This thread is about a minibinder aimed at proteasome subunit alpha type from Rhabditomorpha (the sequence may be a single domain of it).

Target: MSRGSSAGFDRHITIFSPEGRVYQVEYAFKAINSTNLTAVAVKGVDTAVIAIQKRVPDTLLFISYDDEKGPEVYRVDPAGYYRGMKGVAVGVKQVPATSFLEKKIKKKADLTSTESIELAIEALQSSLGIDVRSKDLEVVVVSKDNTKFTKLTNDQVEHHLNQIANRD
Starting binder: DELDEVEEEFKELFRENGVGSEENSESIRSLERAFSSVRKIEEGEGEPVSLGLFFNTKKKRMAGVMNIRSLQQLRVVLKVLREIFSQ

Predicted complex (target, then binder):
């Protein structure tokens, strides 16, 4: 079996850092507290997004872009049951994040790529009740136009955070 | 054993769907670490690990994340990937 690669996205496969020792120590402590984290996924017209606090949830989130079916977002339960969703949140603050998503998506469901990204981040910030810093956030995007896995760079994440903060 | 069987099923699935390319190497390593960790956990000494998946096939781009602590979770991931790849 050959390998999956972060080669197309130098910074996009860092969930398992090359400095495994640091992740192992921090990860062990965070694994004990993994239920205290939140992740949000949003489906737009041609983009699907996951925004997470840099710790992985215990619930499987999938996003995909299919050339025929377009973007999809899934939450998978422990029994393996799943369905396509327009927006979903998992983790300790999933209820308020889901409520935020439902209200926004009801007003506008045909989100652009930028709108999808910023909605996911907004839902995360709103549910946590804090301004999330770019260093504490990972944003992963699959879309019609990207041919490779895209994890946003820190500068891209910071740009979106600034846009959100300047809104109103 | 059951863990080895599930791991081989993942490898077969990836082979069948062209996931063996260089750009998927990080996902494959992530999965290998998850299997190693689950084996140690079943022996009473391991720690949960993050599974980060990214696959780029000709028809689909996919990403998924999950904290893995058990073989059953790996079976769930396998089931879901099979279904998504068959679409």
């Amino acid at each position: 079996m050959s390998r999956g690669s972060s080669a197309g996205f130098d910074r996009h496969i860092t969930i398992f850092s090359p400095e495994g020792r640091v992740y192992q120590v921090e990860y062990a402590f965070k694994a004990i507290n993994s239920t205290n984290l939140t992740a949000v996924a949003v489906k737009g017209v041609d983009t699907a997004v996951i925004a997470i606090q840099k710790r992985v949830p215990d619930t499987l989130l999938f996003i995909s872009y299919d050339d025929e079916k377009g973007p999809e977002v899934y939450r998978v339960d422990p029994a393996g049951y799943y369905r396509g969703m327009k927006g979903v949140a998992v983790g300790v603050k999933q209820v308020p994040a889901t409520s935020f998503l439902e209200k926004k998506i009801k007003k506008k469901a045909d989100l652009t790529s930028t709108e999808s990204i910023e909605l996911a981040i907004e839902a995360l910030q709103s549910s946590l009740g804090i301004d999330v810093r770019s260093k504490d956030l990972e944003v992963v995007v699959v879309s019609k136009d990207n041919t490779k896995f895209t994890k946003l760079t820190n500068d891209q994440v910071e740009h979106h955070l600034n846009q959100i903060a300047n809104r109103d | 054993d059951e863990l080895d069987e599930v791991e081989e099923e993942f490898k077969e699935l990836f082979r069948e769907n062209g996931v063996g390319s260089e750009e998927n190497s990080e996902s494959i390593r992530s999965l290998e670490r998850a299997f190693s960790s689950v084996r140690k956990i079943e022996e009473g000494e391991g720690e949960p690990v993050s599974l980060g998946l990214f696959f780029n096939t000709k028809k689909k781009r996919m990403a998924g994340v999950m904290n893995i602590r058990s073989l059953q979770q790996l079976r769930v991931v396998l089931k879901v990937l099979r279904e998504i790849f068959s679409q």

All structures and effects below are computed by a structural model, not measured; they are likely but unverified.

### Trial 1: S21->N and R29->G

Introducing S21->N (loop) and R29->G (helix 2) is predicted to leave binding to the target intact, so the starting design stays the reference. None of the four side chains, old or new, holds a steady contact with the target. The pose shifts a little, and the binder's E23 and N56 now pack against target K148. The likely reason for the flat result is that both positions sit away from the working interface.

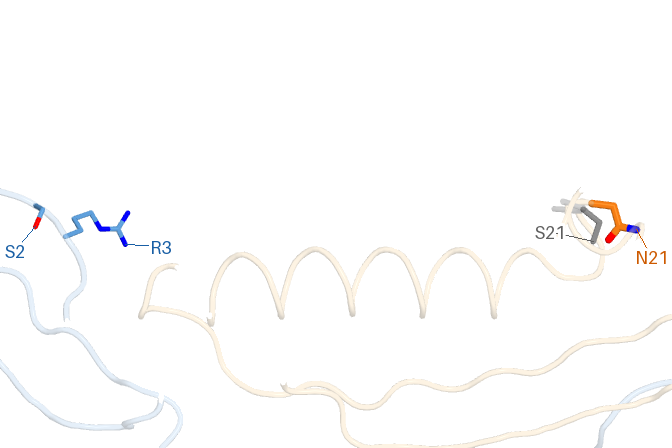
Close-up of S21->N with target S2 and R3; the old side chain is gray, the new one orange and the target's residues blue. The close-ups each come from a single predicted structure, whose polar contacts are dashed; the discussion ignores those that don't recur across predictions.

### Trial 2: G52->R, F55->L and V65->F

Our calculations indicate that G52->R, F55->L and V65->F together strongly favor complex formation with the target. All three carry forward into a new reference. On strand 1, G52 touches nothing, while R52 forms a salt bridge with target E138. On strand 2, V65 packs only on V56, while F65 also covers I50 and I52 and keeps its backbone H-bond with L61. L55, like F55, has no steady contact. A larger aromatic on a greasy patch plus a new charge pair plausibly explains the gain, but the edits arrive together, so their shares are unknown.

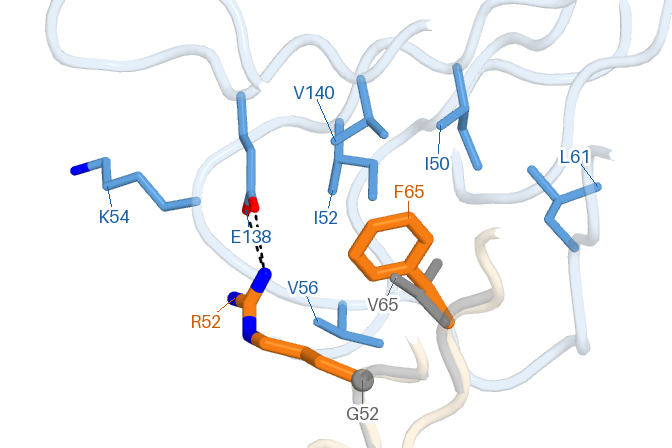
Close-up of V65->F and G52->R with target I50, I52, K54, V56, L61, E138 and V140.

### Trial 3: K60->F, A63->V and Q73->I

Assessed with K60->F, A63->V and Q73->I, the candidate is predicted to fall far below the reference, which stays as it was. K60, on strand 2, packs on target D66 and forms a salt bridge with it; F60 keeps only the packing. V63 actually gains packing on V140 and F149, and position 73 merely grazes the target either way. Over on helix 3, K79 loses its H-bond to the backbone of G80. A likely factor is that F60 cannot answer the charge on D66.

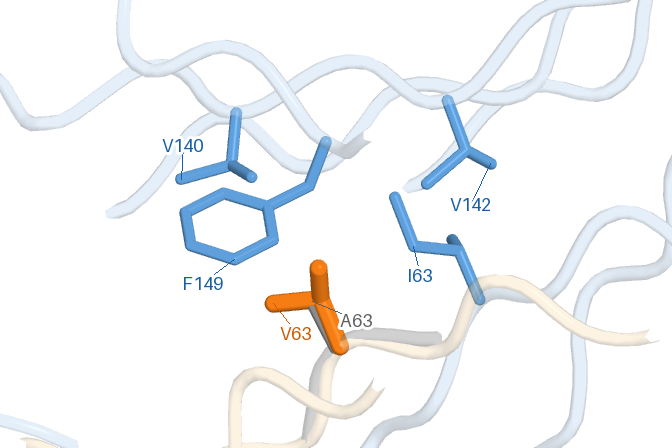
Close-up of A63->V with target I63, V140, V142 and F149.

### Trial 4: S50->I and R52->G

Introduced into the reference, S50->I and R52->G are predicted to produce a large loss in binding to the target, so neither is kept. Both sit on strand 1. I50 packs on target V56 just as S50 does, so the extra grease makes no new contact. G52 has no side chain to reach E138, and that salt bridge disappears. E26 also loses its salt bridge with K151. Losing the charge pair at 52 is the likelier cause, though S50->I isn't cleared.

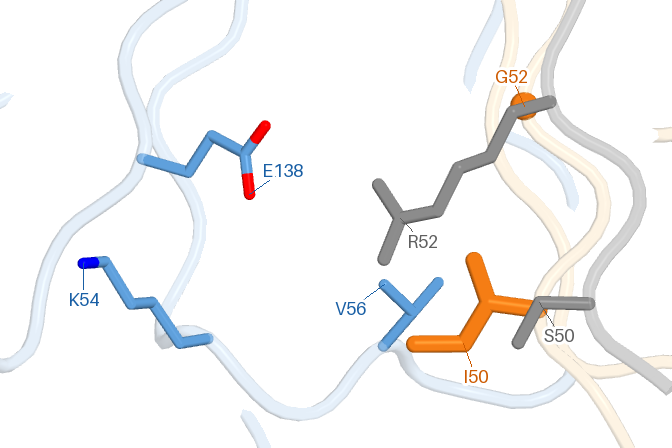
Close-up of S50->I and R52->G with target K54, V56 and E138.

### Trial 5: L51->K, M62->S and Q72->H

Let's talk about L51->K, M62->S and Q72->H. Together they are predicted to hurt binding to the target badly, and the reference is unchanged. S62 and H72 both pick up H-bonds, to the backbones of T147 and P78, while K51 gives up a slight touch on V56. But the pose moves: S62 now pairs through its backbone with Y65, and G64 pairs with I63, which is A63's partner in the reference. My inference is that strand 2 slips along the target, so the new H-bonds come at the expense of a better fit.

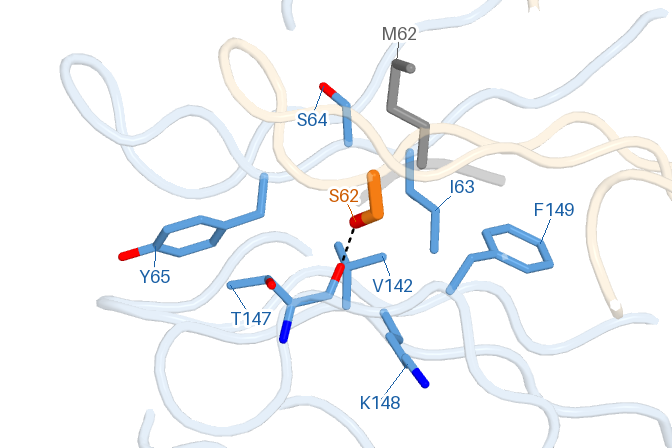
Close-up of M62->S with target I63, S64, Y65, V142, T147, K148 and F149.

### Trial 6: E26->K, R52->E and K79->N

Introducing E26->K, R52->E and K79->N is predicted to lower binding to the target severely; the reference stands. The model doesn't settle on a reliable pose, so there are no new contacts to read. In the reference, E26 (helix 2) pairs with target K151, R52 with E138, and K79 (helix 3) H-bonds to the backbone of G80. The first two edits reverse the binder's charge, which should set like against like at both K151 and E138.

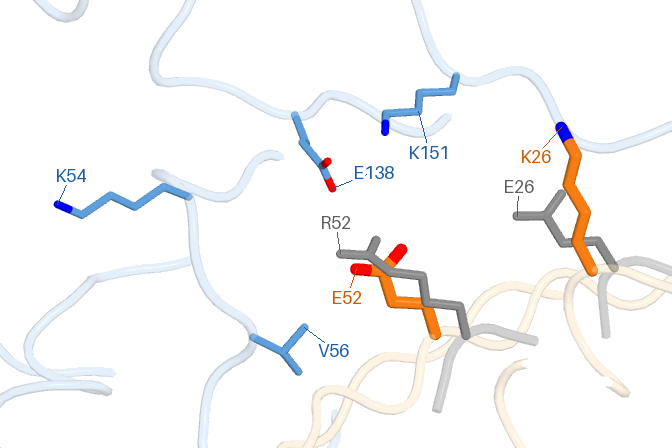
Close-up of R52->E and E26->K with target K54, V56, E138 and K151.

### Trial 7: K60->Q and K79->I

Our calculations indicate that K60->Q and K79->I disfavor complex formation with the target, a plain loss rather than a collapse. The reference stays. Q60 still packs on D66 and H-bonds to it, but the salt bridge is gone. I79 has no steady contact, where K79 H-bonds to the backbone of G80. A neutral side chain at 60 is probably a weaker partner for an acid, and I79 has no polar group to replace the lost H-bond.

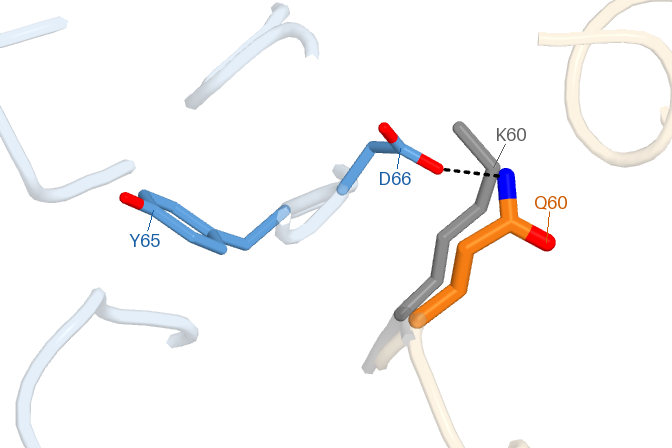
Close-up of K60->Q with target Y65 and D66, the old binder laid onto the new pose.

### Trial 8: K58->M, K59->I and R61->W

Assessed with K58->M, K59->I and R61->W, the candidate is predicted to underperform the reference by a wide margin, and nothing carries over. Again there is no trustworthy pose for the variant. What is at stake is clear from the reference: R61, on strand 2, forms a salt bridge with target D67, H-bonds to the backbones of S143 and N146, and packs against several neighbors. K59, in the loop before it, pairs with D67 through its backbone. Tryptophan is large but uncharged, so it can't replace the salt bridge.

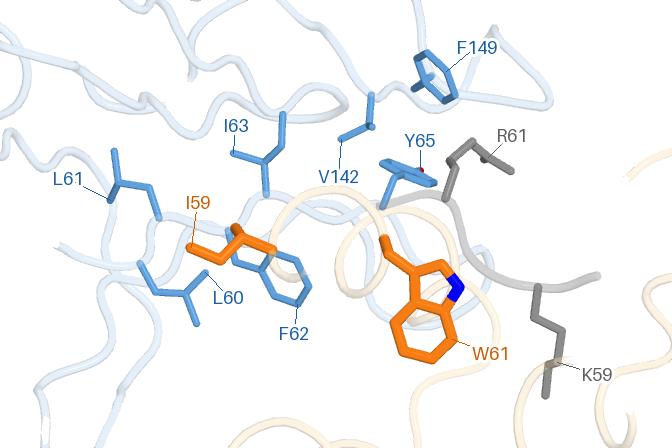
Close-up of R61->W and K59->I with target L60, L61, F62, I63, Y65, V142 and F149, the variant laid onto the earlier design's pose.

### Trial 9: N67->R and I84->L

Introduced into the reference, N67->R and I84->L are predicted to produce a gain in binding to the target, and both carry forward. N67, on strand 2, H-bonds to target D58 and packs on it. R67 drops both contacts and packs on R55 instead, a like charge, while keeping the backbone H-bond with P57. On helix 3, L84 keeps I84's packing on F62 and Y74 and adds Y82. That extra packing may help, but the contacts don't explain why R67 is tolerated.

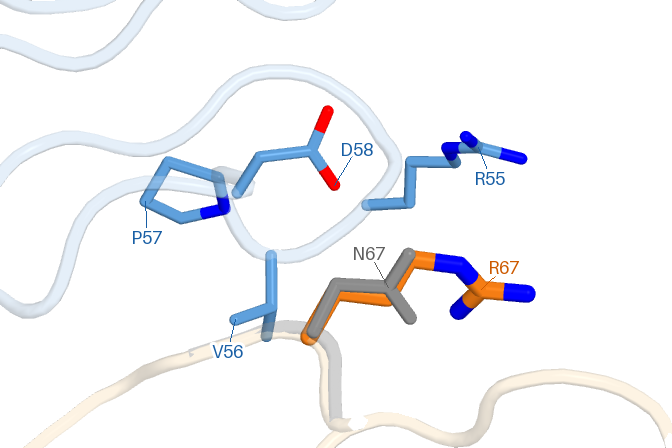
Close-up of N67->R with target R55, V56, P57 and D58.

### Trial 10: G64->R, F65->L and L84->V

Let's talk about G64->R, F65->L and L84->V. The set is predicted to hurt binding to the target severely, so the reference holds. The variant's pose is too uncertain to compare contacts. In the reference, G64 lies lightly against target L61 and F62, F65 packs on I50, I52, V56 and V140, and L84 covers F62, Y74 and Y82. Leucine and valine are still greasy but smaller than what they replace, so less cover over these patches is a reasonable guess.

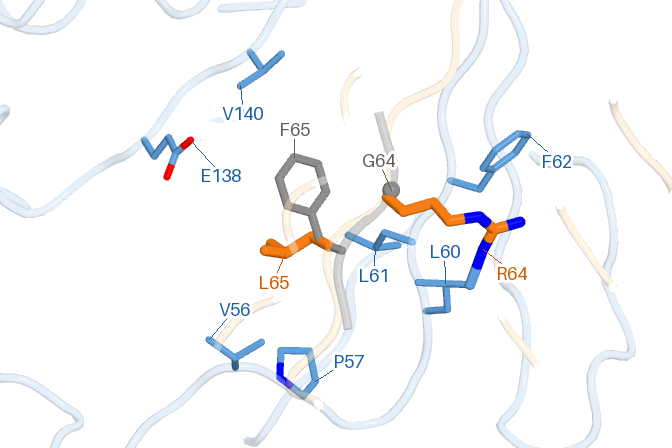
Close-up of F65->L and G64->R with target V56, P57, L60, L61, F62, E138 and V140.

### Trial 11: M66->Q, Q72->D and F85->L

Introducing M66->Q, Q72->D and F85->L is predicted to raise binding to the target, and all three join the reference. M66, on strand 2, packs on target L60. Q66 keeps that packing and adds a side-chain H-bond to the backbone of D58. Positions 72 and 85, both on helix 3, have no steady contact before or after. The polar end of Q66 offers the most visible reason, although the other two edits can't be ruled out as contributors.

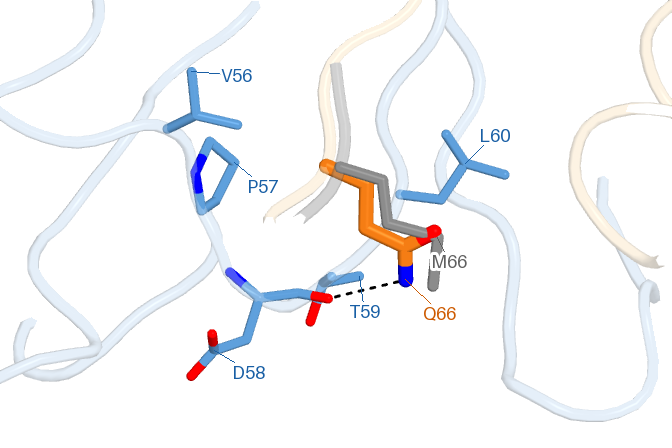
Close-up of M66->Q with target V56, P57, D58, T59 and L60.

### Trial 12: R61->H, R67->K and V77->I

Our calculations indicate that R61->H, R67->K and V77->I disfavor complex formation with the target, by a plain margin. The reference is unchanged. H61 keeps the backbone pairing with Y65 and the packing on T147 and F149, and its side chain H-bonds to the backbone of T147 rather than N146. The salt bridge with D67 is lost. K67 keeps the backbone H-bond with P57, and I77 packs on L60 as V77 does. The missing charge pair at 61 is the clearest suspect.

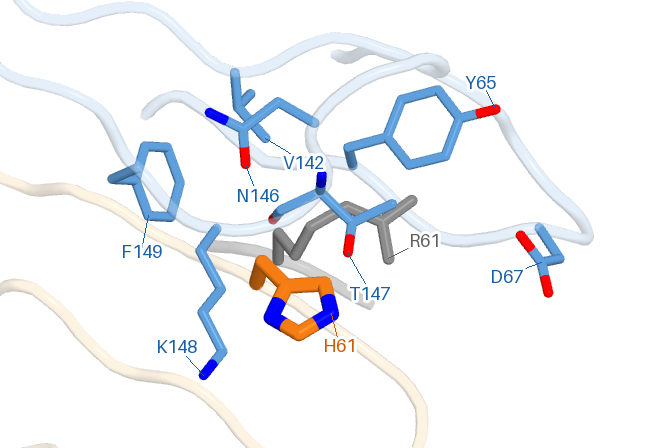
Close-up of R61->H with target Y65, D67, V142, N146, T147, K148 and F149.

### Trial 13: E23->Y, F65->E and L84->T

Assessed with E23->Y, F65->E and L84->T, the candidate is predicted to land far below the reference, which stays. Y23, on helix 2, packs on target F149 just as E23 does. E65 keeps the backbone H-bond with L61 but loses all of F65's packing on I50, I52, V56 and V140, and it sits near E138. T84 holds on to F62 only, letting go of Y74 and Y82. Putting a negative charge on a greasy patch beside another acid likely costs a lot.

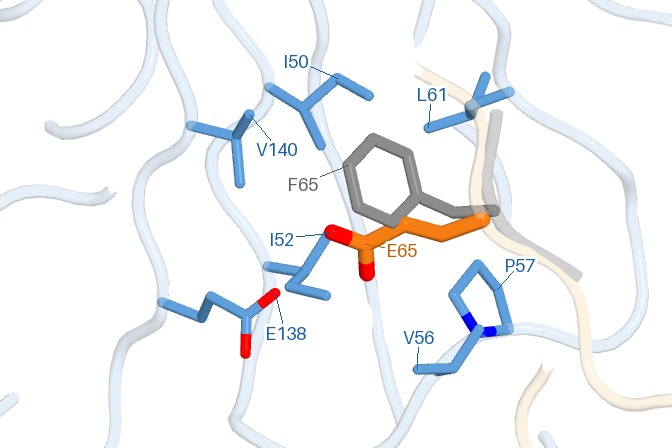
Close-up of F65->E with target I50, I52, V56, P57, L61, E138 and V140.

### Trial 14: L55->D, K59->S and K60->Y

Introduced into the reference, L55->D, K59->S and K60->Y are predicted to produce a large loss in binding to the target, and none is kept. D55 loses a faint touch on F149. S59 packs on D67 but no longer pairs with it through the backbone. Y60 packs on D66, as K60 does, and adds S64. The likely problem is that two positive charges vanish beside the acidic pair D66 and D67.

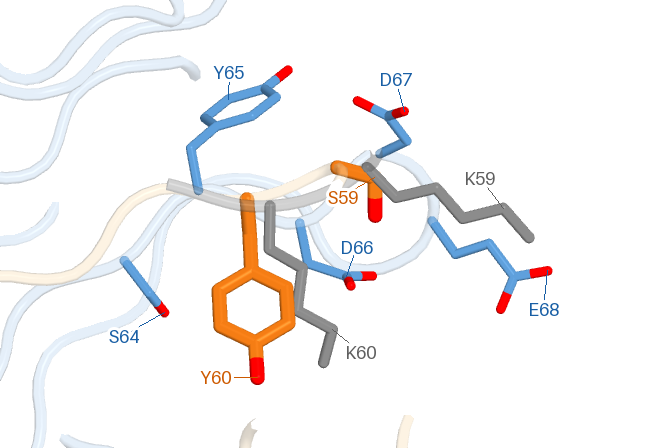
Close-up of K60->Y and K59->S with target S64, Y65, D66, D67 and E68.

### Trial 15: R52->A and F54->L

Let's talk about R52->A and F54->L, both on strand 1. The pair is predicted to hurt binding to the target, plainly but not drastically, and the reference stays. A52 touches nothing, so the salt bridge with E138 and the packing on V56 both go. L54 trades F149 for V140 and T150, and R61 and A63 lose their packing on F149 too. Alanine is simply too short and uncharged to do arginine's job; how much F54->L adds is unclear.

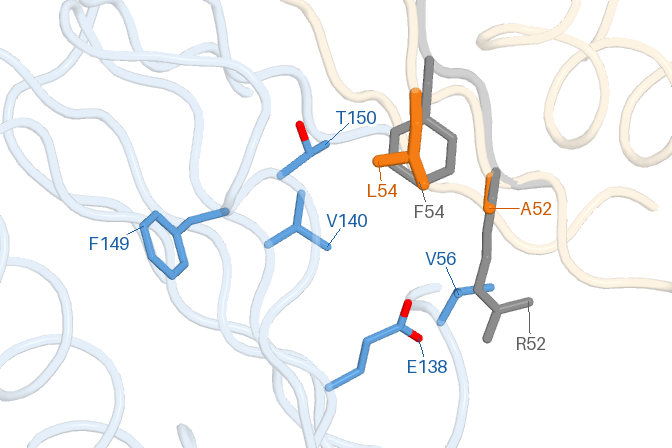
Close-up of F54->L and R52->A with target V56, E138, V140, F149 and T150.

### Trial 16: K60->L, A63->F and L84->F

Introducing K60->L, A63->F and L84->F is predicted to lower binding to the target by a large margin, so the reference is kept. L60 packs on D66 but brings no charge. F63 swaps F149 for I50, I63 and V140, while F65 loses V140. F84 keeps Y74 and Y82 but gives up F62. A fair inference is that the bulky ring at 63 intrudes on ground F65 already covers.

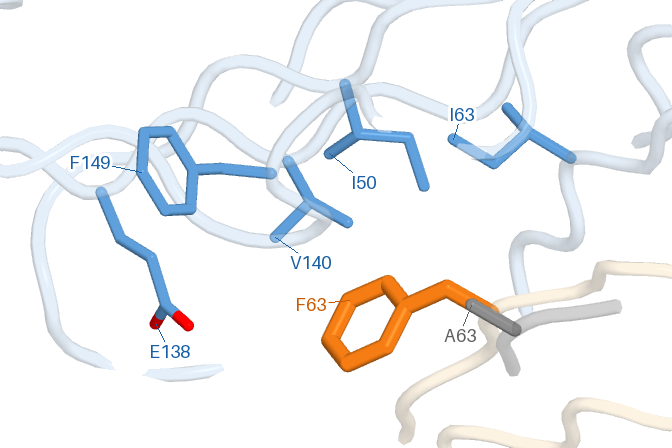
Close-up of A63->F with target I50, I63, E138, V140 and F149.

The best design overall is therefore the reference set in trial 11, carrying G52->R, F55->L, V65->F, N67->R, I84->L, M66->Q, Q72->D and F85->L. It is predicted to be far better than the start.

Final binder: DELDEVEEEFKELFRENGVGSEENSESIRSLERAFSSVRKIEEGEGEPVSLRLFLNTKKKRMAGFQRIRSLDQLRVVLKVLRELLSQ

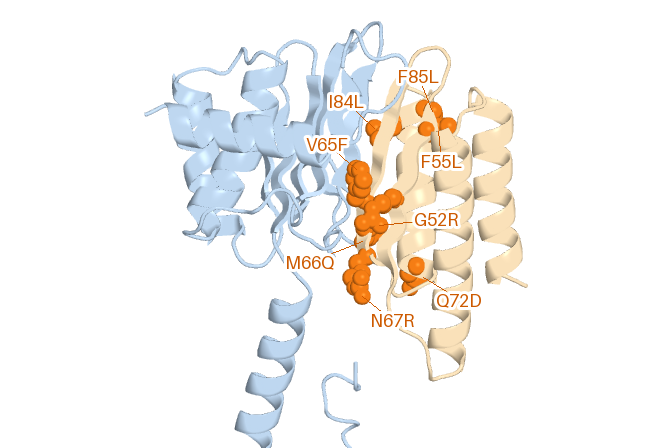
The whole final complex, with the target pale blue, the binder pale orange and the side chains that differ from the start shown as orange spheres.

### What this target wants from a binder

Every trial bundles edits, so these are leanings, not isolated effects. The predictions favor a large aromatic at 65, over target I50, I52, V56 and V140; leucine and glutamate there both come in losing sets. They favor arginine at 52, facing E138, where glycine, alanine and glutamate all appear in losses.

Near D66 and D67, they favor keeping K60 and R61. Phenylalanine, glutamine, tyrosine and leucine at 60, and tryptophan and histidine at 61, all come with losses. K59 and K79 also look worth keeping. At 66, glutamine suits the spot by combining packing on L60 with an H-bond to the backbone of D58.

On helix 3, leucine at 84 fits F62, Y74 and Y82; valine, threonine and phenylalanine all sit in losing sets. A63 seems best left small, as valine and phenylalanine both accompany large losses despite added packing. Arginine at 67 is favored over asparagine, and lysine there comes with a loss, but the contacts don't say why.

What to avoid, on these predictions, is acid near E138, uncharged replacements beside D66 and D67, and extra bulk or new H-bonds that disturb how strand 2 pairs with the target.